# Reviewing a minibinder against a phage portal protein

Target, a phage portal protein or one domain of it: MENMTLTGFLSENAIKPACVEFVASKRFKGANGKPIAWQITPISNDENRAIADRNRKKSFVPGTRETQVHLDQDQYVNDLICACVTYPNLNSEELQNSYNAVGAGELVRLMLTPGEYSDLFQAVMQANNFEAGMDEKIKAVKN

Starting binder, 63 residues: SDDDDEELYKKVRKAYKIVKKESDDKGISDEELFKKLIQYLYIKYDADVLKLFMLARKVMKED

Predicted starting complex, target first:
């Protein structure tokens, strides 16, 4: 009797999503004088859903007592960036203190210009969309 | 599939036209327009939030 194996699907055997290096700003240079690349690590669908869930806002449907739920977009983007950036360590107390920041979210907003922040968000979306886009295509075919 | 992605893209384009027309009447910024578009799509569609953001940015850039 031939048994179908699940070995390739086991978490220890599956290829992990690739980390992406991205130079968010040329203003951060290493000892060699070269810009330091940030490391961006994709997150799981469950982690993304959790970030979206904690950034929901409730409001009343006009003229009723019922509520509707909407996404706090600015906070979702900020939380997603902080979840995906694995280097520099945005949770570092030393780094946060150097910018007079409270928490990773404020730190990253203070470290980057608006354009650099937007570019980082694009890199984060692209890093996750590579894996999430493939998952969505596979999911859509199966539905 | 590419067909499903194309259909979502068309829905985002249609939503954008609706939201943009309302926004042009009020003179809001592109950043505020993006926020309104994402809010509309997030409420209306149970799709991957990252995909909605990517498609919304794409549609607005094309306009």
């Amino acid at each position: 009797m031939e048994n179908m194996t699940l070995t390739g699907f086991l978490s220890e055997n599956a290829i992990k999503p690739a980390c992406v290096e991205f130079v968010a700003s040329k203003r951060f240079k290493g000892a060699n004088g070269k810009p330091i690349a940030w490391q961006i690590t994709p997150i799981s669908n469950d982690e993304n859903r959790a970030i979206a869930d904690r950034n929901r806002k409730k409001s009343f449907v006009p003229g009723t007592r019922e509520t509707q739920v909407h996404l706090d977009q600015d906070q979702y983007v900020n939380d997603l960036i902080c979840a995906c950036v694995t280097y520099p360590n945005l949770n570092s107390e030393e780094l946060q203190n150097s910018y007079n920041a409270v928490g990773a979210g404020e730190l990253v907003r203070l470290m980057l210009t608006p354009g650099e922040y937007s570019d980082l968000f694009q890199a984060v979306m692209q890093a996750n969309n590579f894996e999430a886009g493939m998952d969505e295509k596979i999911k859509a075919v199966k539905n | 599939s590419d067909d499903d992605d194309e259909e979502l893209y068309k829905k985002v384009r249609k939503a954008y036209k609706i939201v943009k027309k309302e926004s042009d009447d009020k003179g809001i910024s592109d950043e505020e327009l993006f926020k309104k578009l994402i809010q509309y799509l997030y409420i209306k569609y149970d799709a991957d939030v990252l995909k909605l953001f990517m498609l919304a940015r794409k549609v607005m850039k094309e306009d």

The binder's second helix lies against target His70, Leu71, Gln73 and Asp74. Its third covers a largely hydrophobic patch including target Tyr76, Val77, Phe121 and Met125, and its first reaches target Lys137.

All structures and binding outcomes here come from computation, not measurement. Each round mutates the template, the best binder so far, and is judged against it.

## Tryptophan in place of Tyr42

Binder Tyr42 hydrogen-bonds to target Arg56 and rests against His70 and Leu71. With tryptophan, predicted binding is essentially unchanged, and the template stays. The larger ring lies against all three and target Val69, so added packing may offset the lost hydrogen bond.

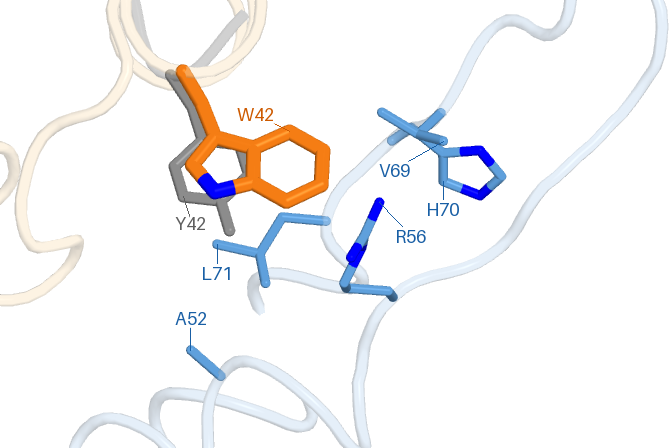
Tryptophan in place of Tyr42 near target Arg56, Val69, His70 and Leu71, with the old side chain gray, the new orange and target residues blue. These views use one predicted model apiece and draw its polar contacts as dashes; a bond that most other predictions lack is treated as absent in the text.

## Glutamate in place of Asp5

Binder Asp5, in the first helix, touches target Lys137. Glutamate greatly reduces predicted binding, leaving no reliably modelled complex. The charge is the same, and this one contact does not explain the loss.

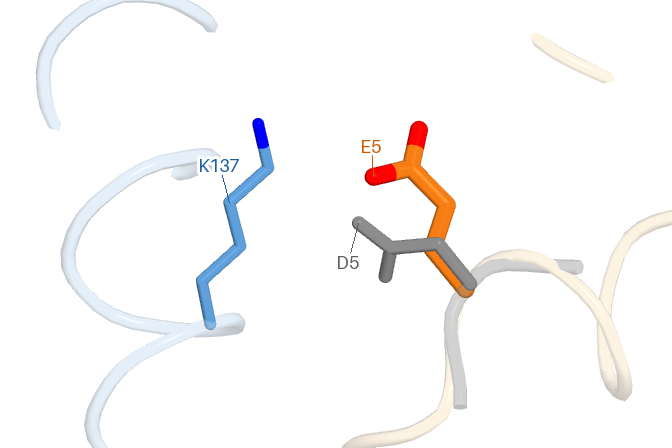
Glutamate in place of Asp5, overlaid on the template's pose, near target Lys137.

## Threonine in place of Lys35, valine in place of Gln39

Binder Lys35 forms a salt bridge with target Asp74, touches Gln73 and makes a backbone hydrogen bond to it. Binder Gln39 meets target His70 and hydrogen-bonds to the Leu71 backbone. Predicted binding is sharply reduced, and the binder's placement becomes uncertain. Neither new side chain can reproduce the old polar contact, but their effects cannot be separated.

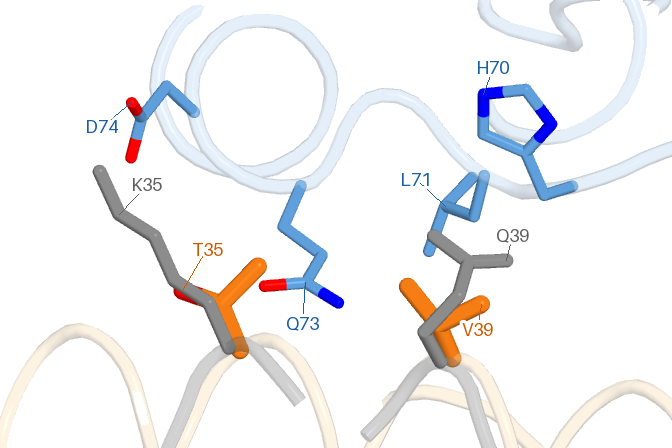
Threonine and valine in place of Lys35 and Gln39, overlaid on the template's pose, near target His70, Leu71, Gln73 and Asp74.

## Leucine in place of Ile38

Binder Ile38, in the second helix, sits against target Gln73. Leucine leaves predicted binding greatly reduced, with no dependable pose. The two are isomers, so shape probably matters: isoleucine branches nearer the backbone.

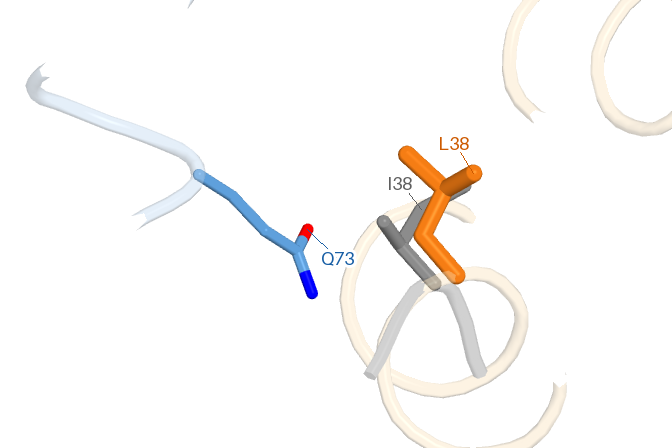
Leucine in place of Ile38, beside target Gln73.

## Leucine in place of Gln39

Binder Gln39, which contacts target His70 and the Leu71 backbone, now changes alone. Predicted binding is reduced, and no convincing complex emerges. Leucine's side chain cannot hydrogen-bond, a likely drawback among these polar groups.

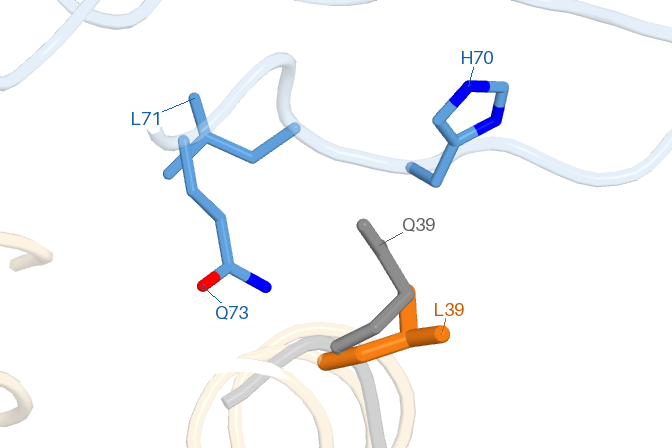
Leucine in place of Gln39, near target His70, Leu71 and Gln73.

## Serine in place of Gln39

The same glutamine, reaching to target His70 and Leu71, gives way to a short hydroxyl side chain. Predicted binding is greatly improved, and this becomes the template. Ser39 hydrogen-bonds to target Gln73. Binder Leu50 gains a backbone hydrogen bond to target Tyr76, while binder Tyr42 loses its bond to Arg56. A small polar residue may let the helices settle more favorably.

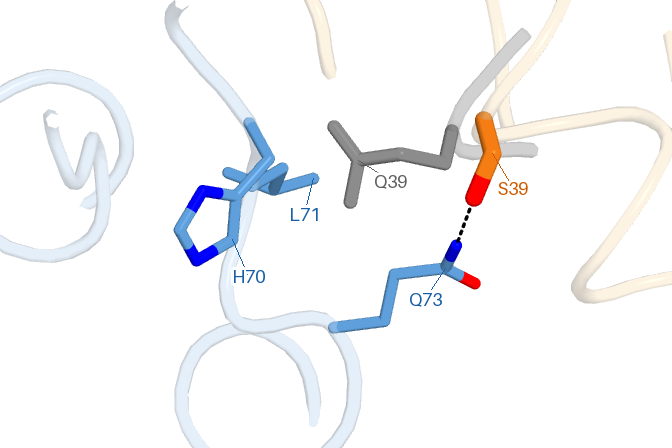
Serine in place of Gln39, near target His70, Leu71 and Gln73.

## Valine in place of Leu50

Binder Leu50, in the third helix, now lies against target Asn48 and Asn128, besides its backbone bond to Tyr76. Valine brings a large reduction in predicted binding. It contacts target Met125 and Phe130 instead, without the Tyr76 bond, suggesting that the shorter side chain seats the helix differently.

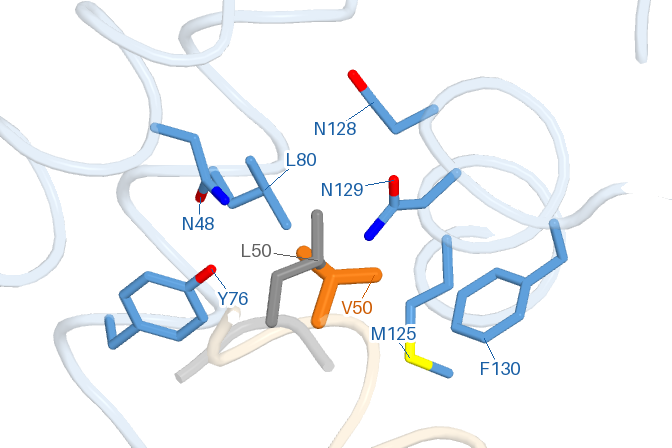
Valine in place of Leu50, among target Asn48, Tyr76, Met125, Asn128 and Phe130.

## Asparagine in place of Asp5

In this template, binder Asp5 lies near the like charge of target Glu131. Asparagine leaves predicted binding about the same and is not kept. It makes no consistent target contact, so removing the repulsion apparently gains little.

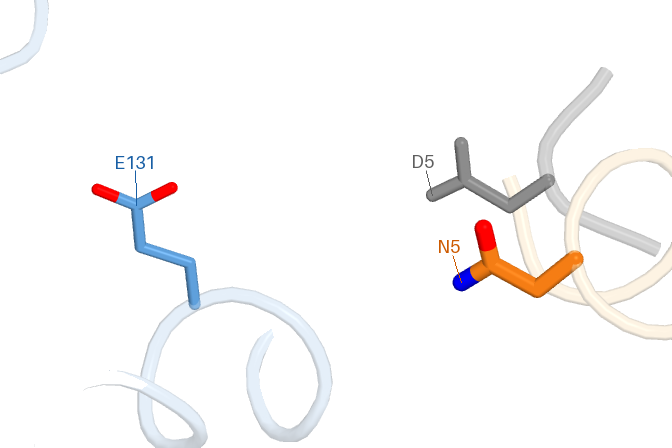
Asparagine in place of Asp5, near target Glu131.

## Isoleucine in place of Val49

Binder Val49, early in the third helix, nestles against target Ala52 and Tyr76. With isoleucine, predicted binding is much reduced. It touches target Leu71 and Tyr76, and binder Leu50 loses its backbone bond to Tyr76. The extra carbon may displace the helix.

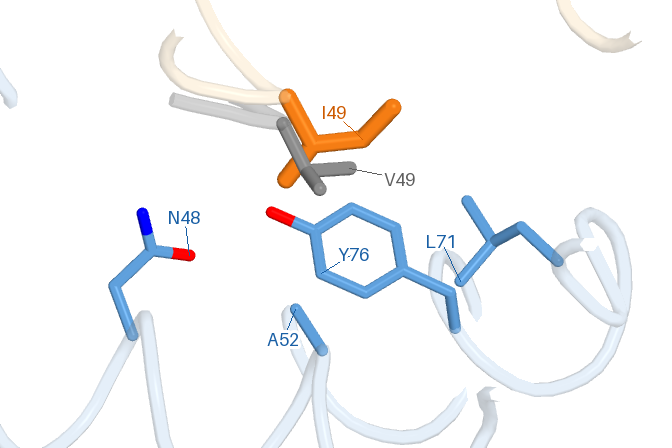
Isoleucine in place of Val49, among target Ala52, Leu71 and Tyr76.

## Arginine in place of Ile38

Binder Ile38 still rests on target Gln73. Arginine reduces predicted binding sharply, and the modelled placement is unreliable. A long, charged side chain probably fits poorly where even leucine is disfavored.

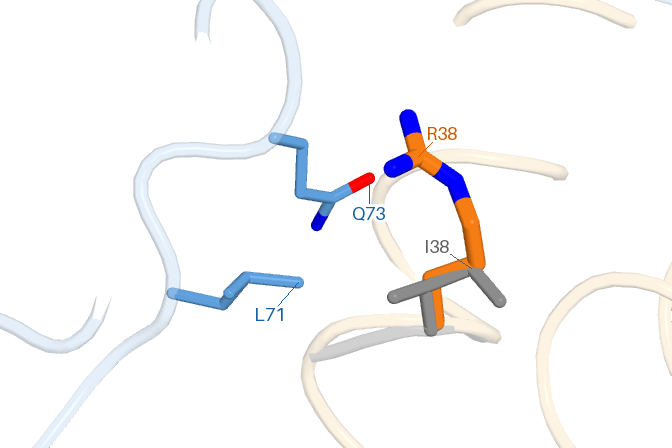
Arginine in place of Ile38, overlaid on the template's pose, near target Leu71 and Gln73.

## Isoleucine in place of Asp48

Binder Asp48, in the loop before the third helix, hydrogen-bonds to target Asn48. Predicted binding is reduced. Isoleucine only grazes that asparagine, and the lost bond seems to outweigh a new one between binder Arg57 and target Gln122.

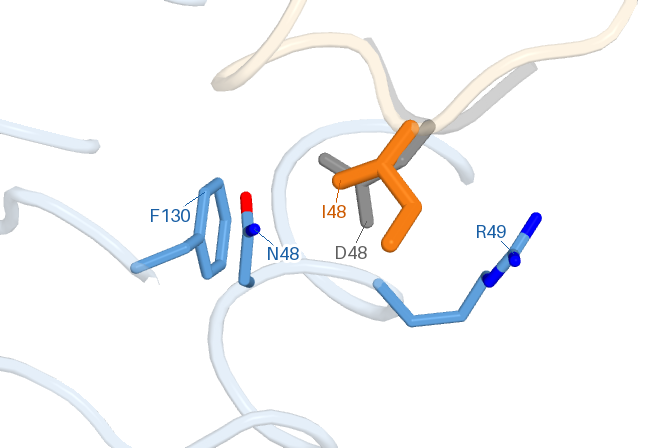
Isoleucine in place of Asp48, near target Asn48, Arg49 and Phe130.

## Aspartate in place of Leu50

Binder Leu50 contacts target Asn48, Asn128 and, through its backbone, Tyr76. With aspartate, predicted binding is greatly reduced and no credible pose remains. Burying a carboxylate at the edge of the hydrophobic patch is probably costly.

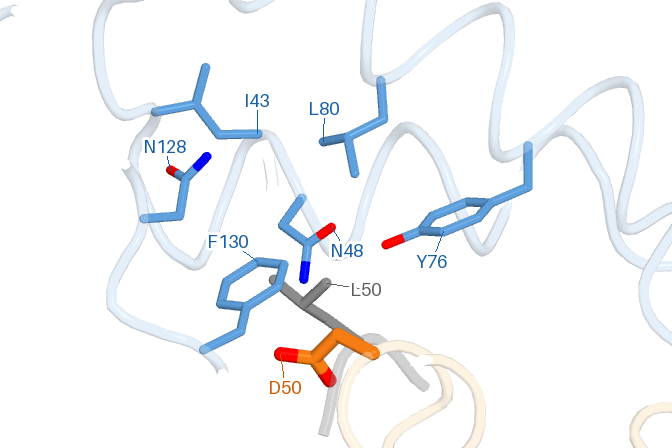
Aspartate in place of Leu50, among target Asn48, Tyr76, Leu80 and Asn128.

## Tyrosine in place of Lys35, methionine in place of Leu50

Binder Lys35 engages target Gln73 and Asp74, while binder Leu50 meets target Asn48, Tyr76 and Asn128. The pair reduces predicted binding heavily, leaving the complex poorly defined. Tyrosine cannot form the salt bridge and methionine lacks leucine's branching; either or both could be responsible.

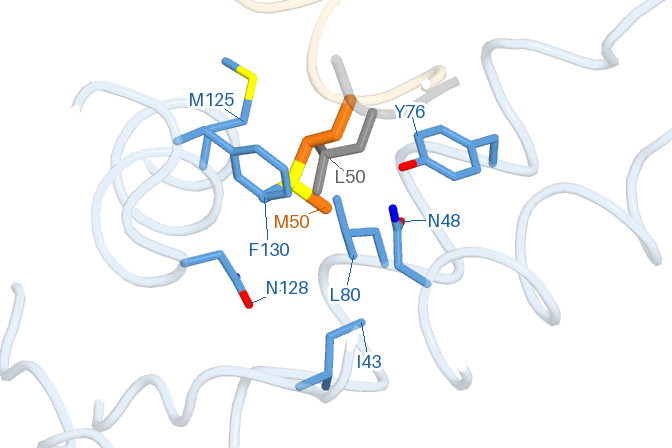
Methionine in place of Leu50, among target Asn48, Tyr76, Leu80 and Asn128.

## Threonine in place of Ile38

Binder Ile38, against target Gln73, is exchanged for a smaller, polar residue. Predicted binding is reduced. Thr38 hydrogen-bonds to Gln73, but binder Leu50 loses its bond to target Tyr76, and binder Phe53 loses contact with target Val77. Sharing isoleucine's branch point may explain why threonine costs less than leucine or arginine.

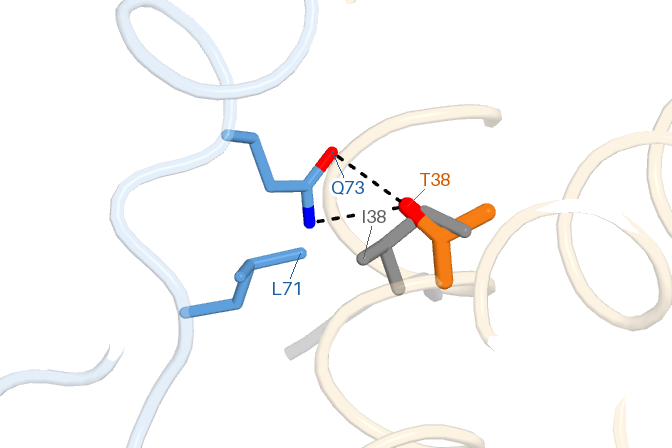
Threonine in place of Ile38, near target Leu71 and Gln73.

## Isoleucine in place of Met54

Binder Met54, in the third helix, touches target Met125, Asn128 and Phe130. Isoleucine improves predicted binding and enters the template. It lies against target Asn128 and Asn129, while binder Lys58 gains a salt bridge to target Glu131. The compact side chain may suit the end of this target helix better.

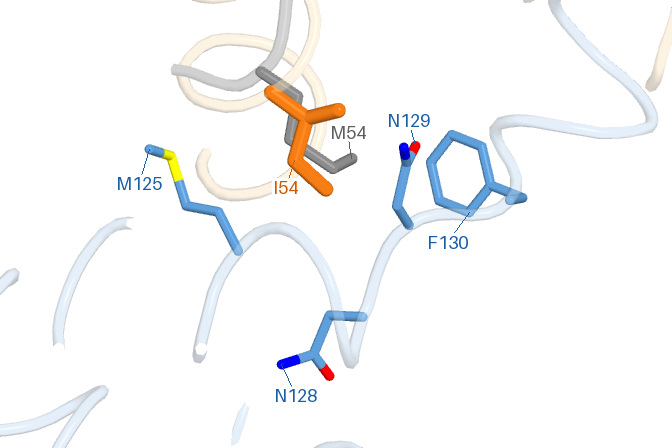
Isoleucine in place of Met54, near target Met125, Asn128, Asn129 and Phe130.

## Asparagine in place of Asp2, isoleucine in place of Lys58

Binder Asp2 touches target Lys137 and forms a salt bridge with it. Binder Lys58 pairs with target Glu131 and Asp135 and leans on Ile138. Predicted binding is improved, and both mutations are carried forward.

Asn2 still touches Lys137, and Ile58 meets target Met134 and Ile138. Binder Tyr9 gains contact with target Val141, binder Arg13 hydrogen-bonds to that valine's backbone, and binder Lys51 moves from target Phe130 to Met134. Broader hydrophobic packing plausibly outweighs the lost salt bridges, though neither mutation can be credited alone.

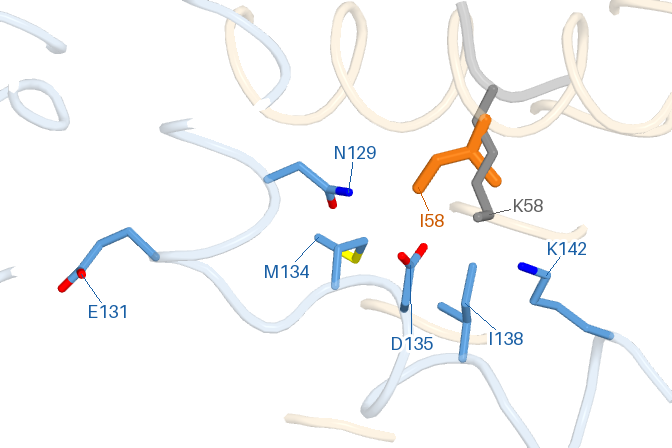
Isoleucine in place of Lys58, near target Glu131, Met134, Asp135 and Ile138.

## Aspartate in place of Ser39

Binder Ser39 hydrogen-bonds to target Gln73. With aspartate, predicted binding is effectively unchanged, so serine stays. Asp39 also bonds to Gln73, suggesting that a short polar side chain matters more here than charge.

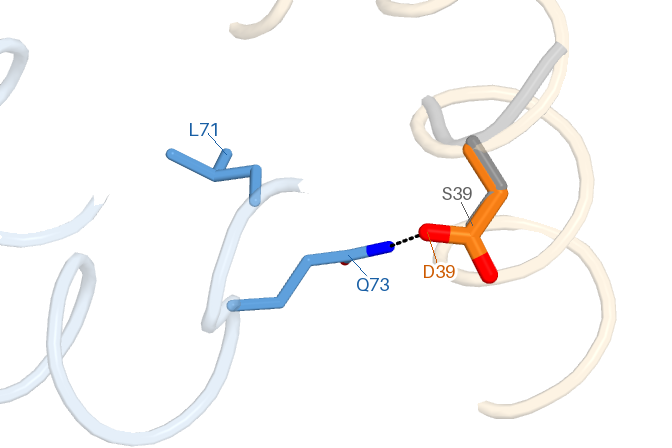
Aspartate in place of Ser39, near target Leu71 and Gln73.

## The final design and the target's preferences

The best design overall carries Asn2, Ser39, Ile54 and Ile58: SNDDDEELYKKVRKAYKIVKKESDDKGISDEELFKKLISYLYIKYDADVLKLFILARIVMKED

Its predicted binding is greatly improved over the start, and its interface is modelled with confidence.

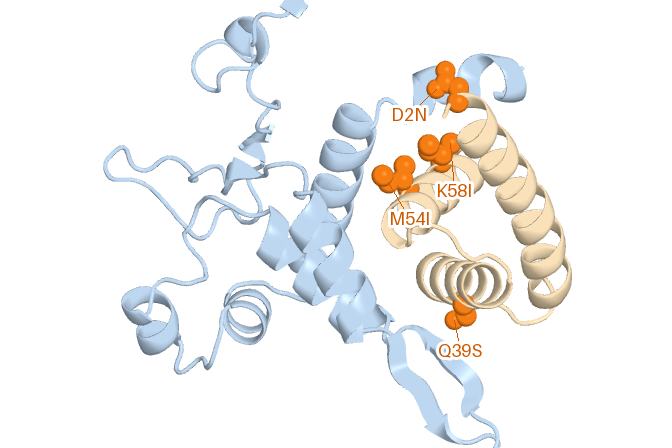
The final complex, with the target pale blue, the binder pale orange and side chains that differ from the start as orange spheres.

Around target Gln73, the predictions favor isoleucine at binder position 38 and a short hydrogen-bonding residue, serine or aspartate, at 39. Either tyrosine or tryptophan serves at 42, against target His70 and Leu71. Binder Lys35 pairs with target Asp74 and seems worth keeping, although it is never mutated alone.

Around target Tyr76, they favor binder Val49 and Leu50, with binder Asp48 bonding to target Asn48. Binder Phe53, never varied, spans the hydrophobic patch. Further along, they favor isoleucine at 54 and, together with Asn2, at 58. Both isoleucines reach target Met134, while binder Tyr9 covers target Ile138 and Val141.

The predictions disfavor leucine at binder position 39, isoleucine at 48, extra bulk at 49, valine or aspartate at 50, and every replacement tried at 38. Glutamate at 5 also fares poorly in the starting design. Even conservative swaps can greatly reduce predicted binding, so side-chain shape deserves as much attention as chemistry.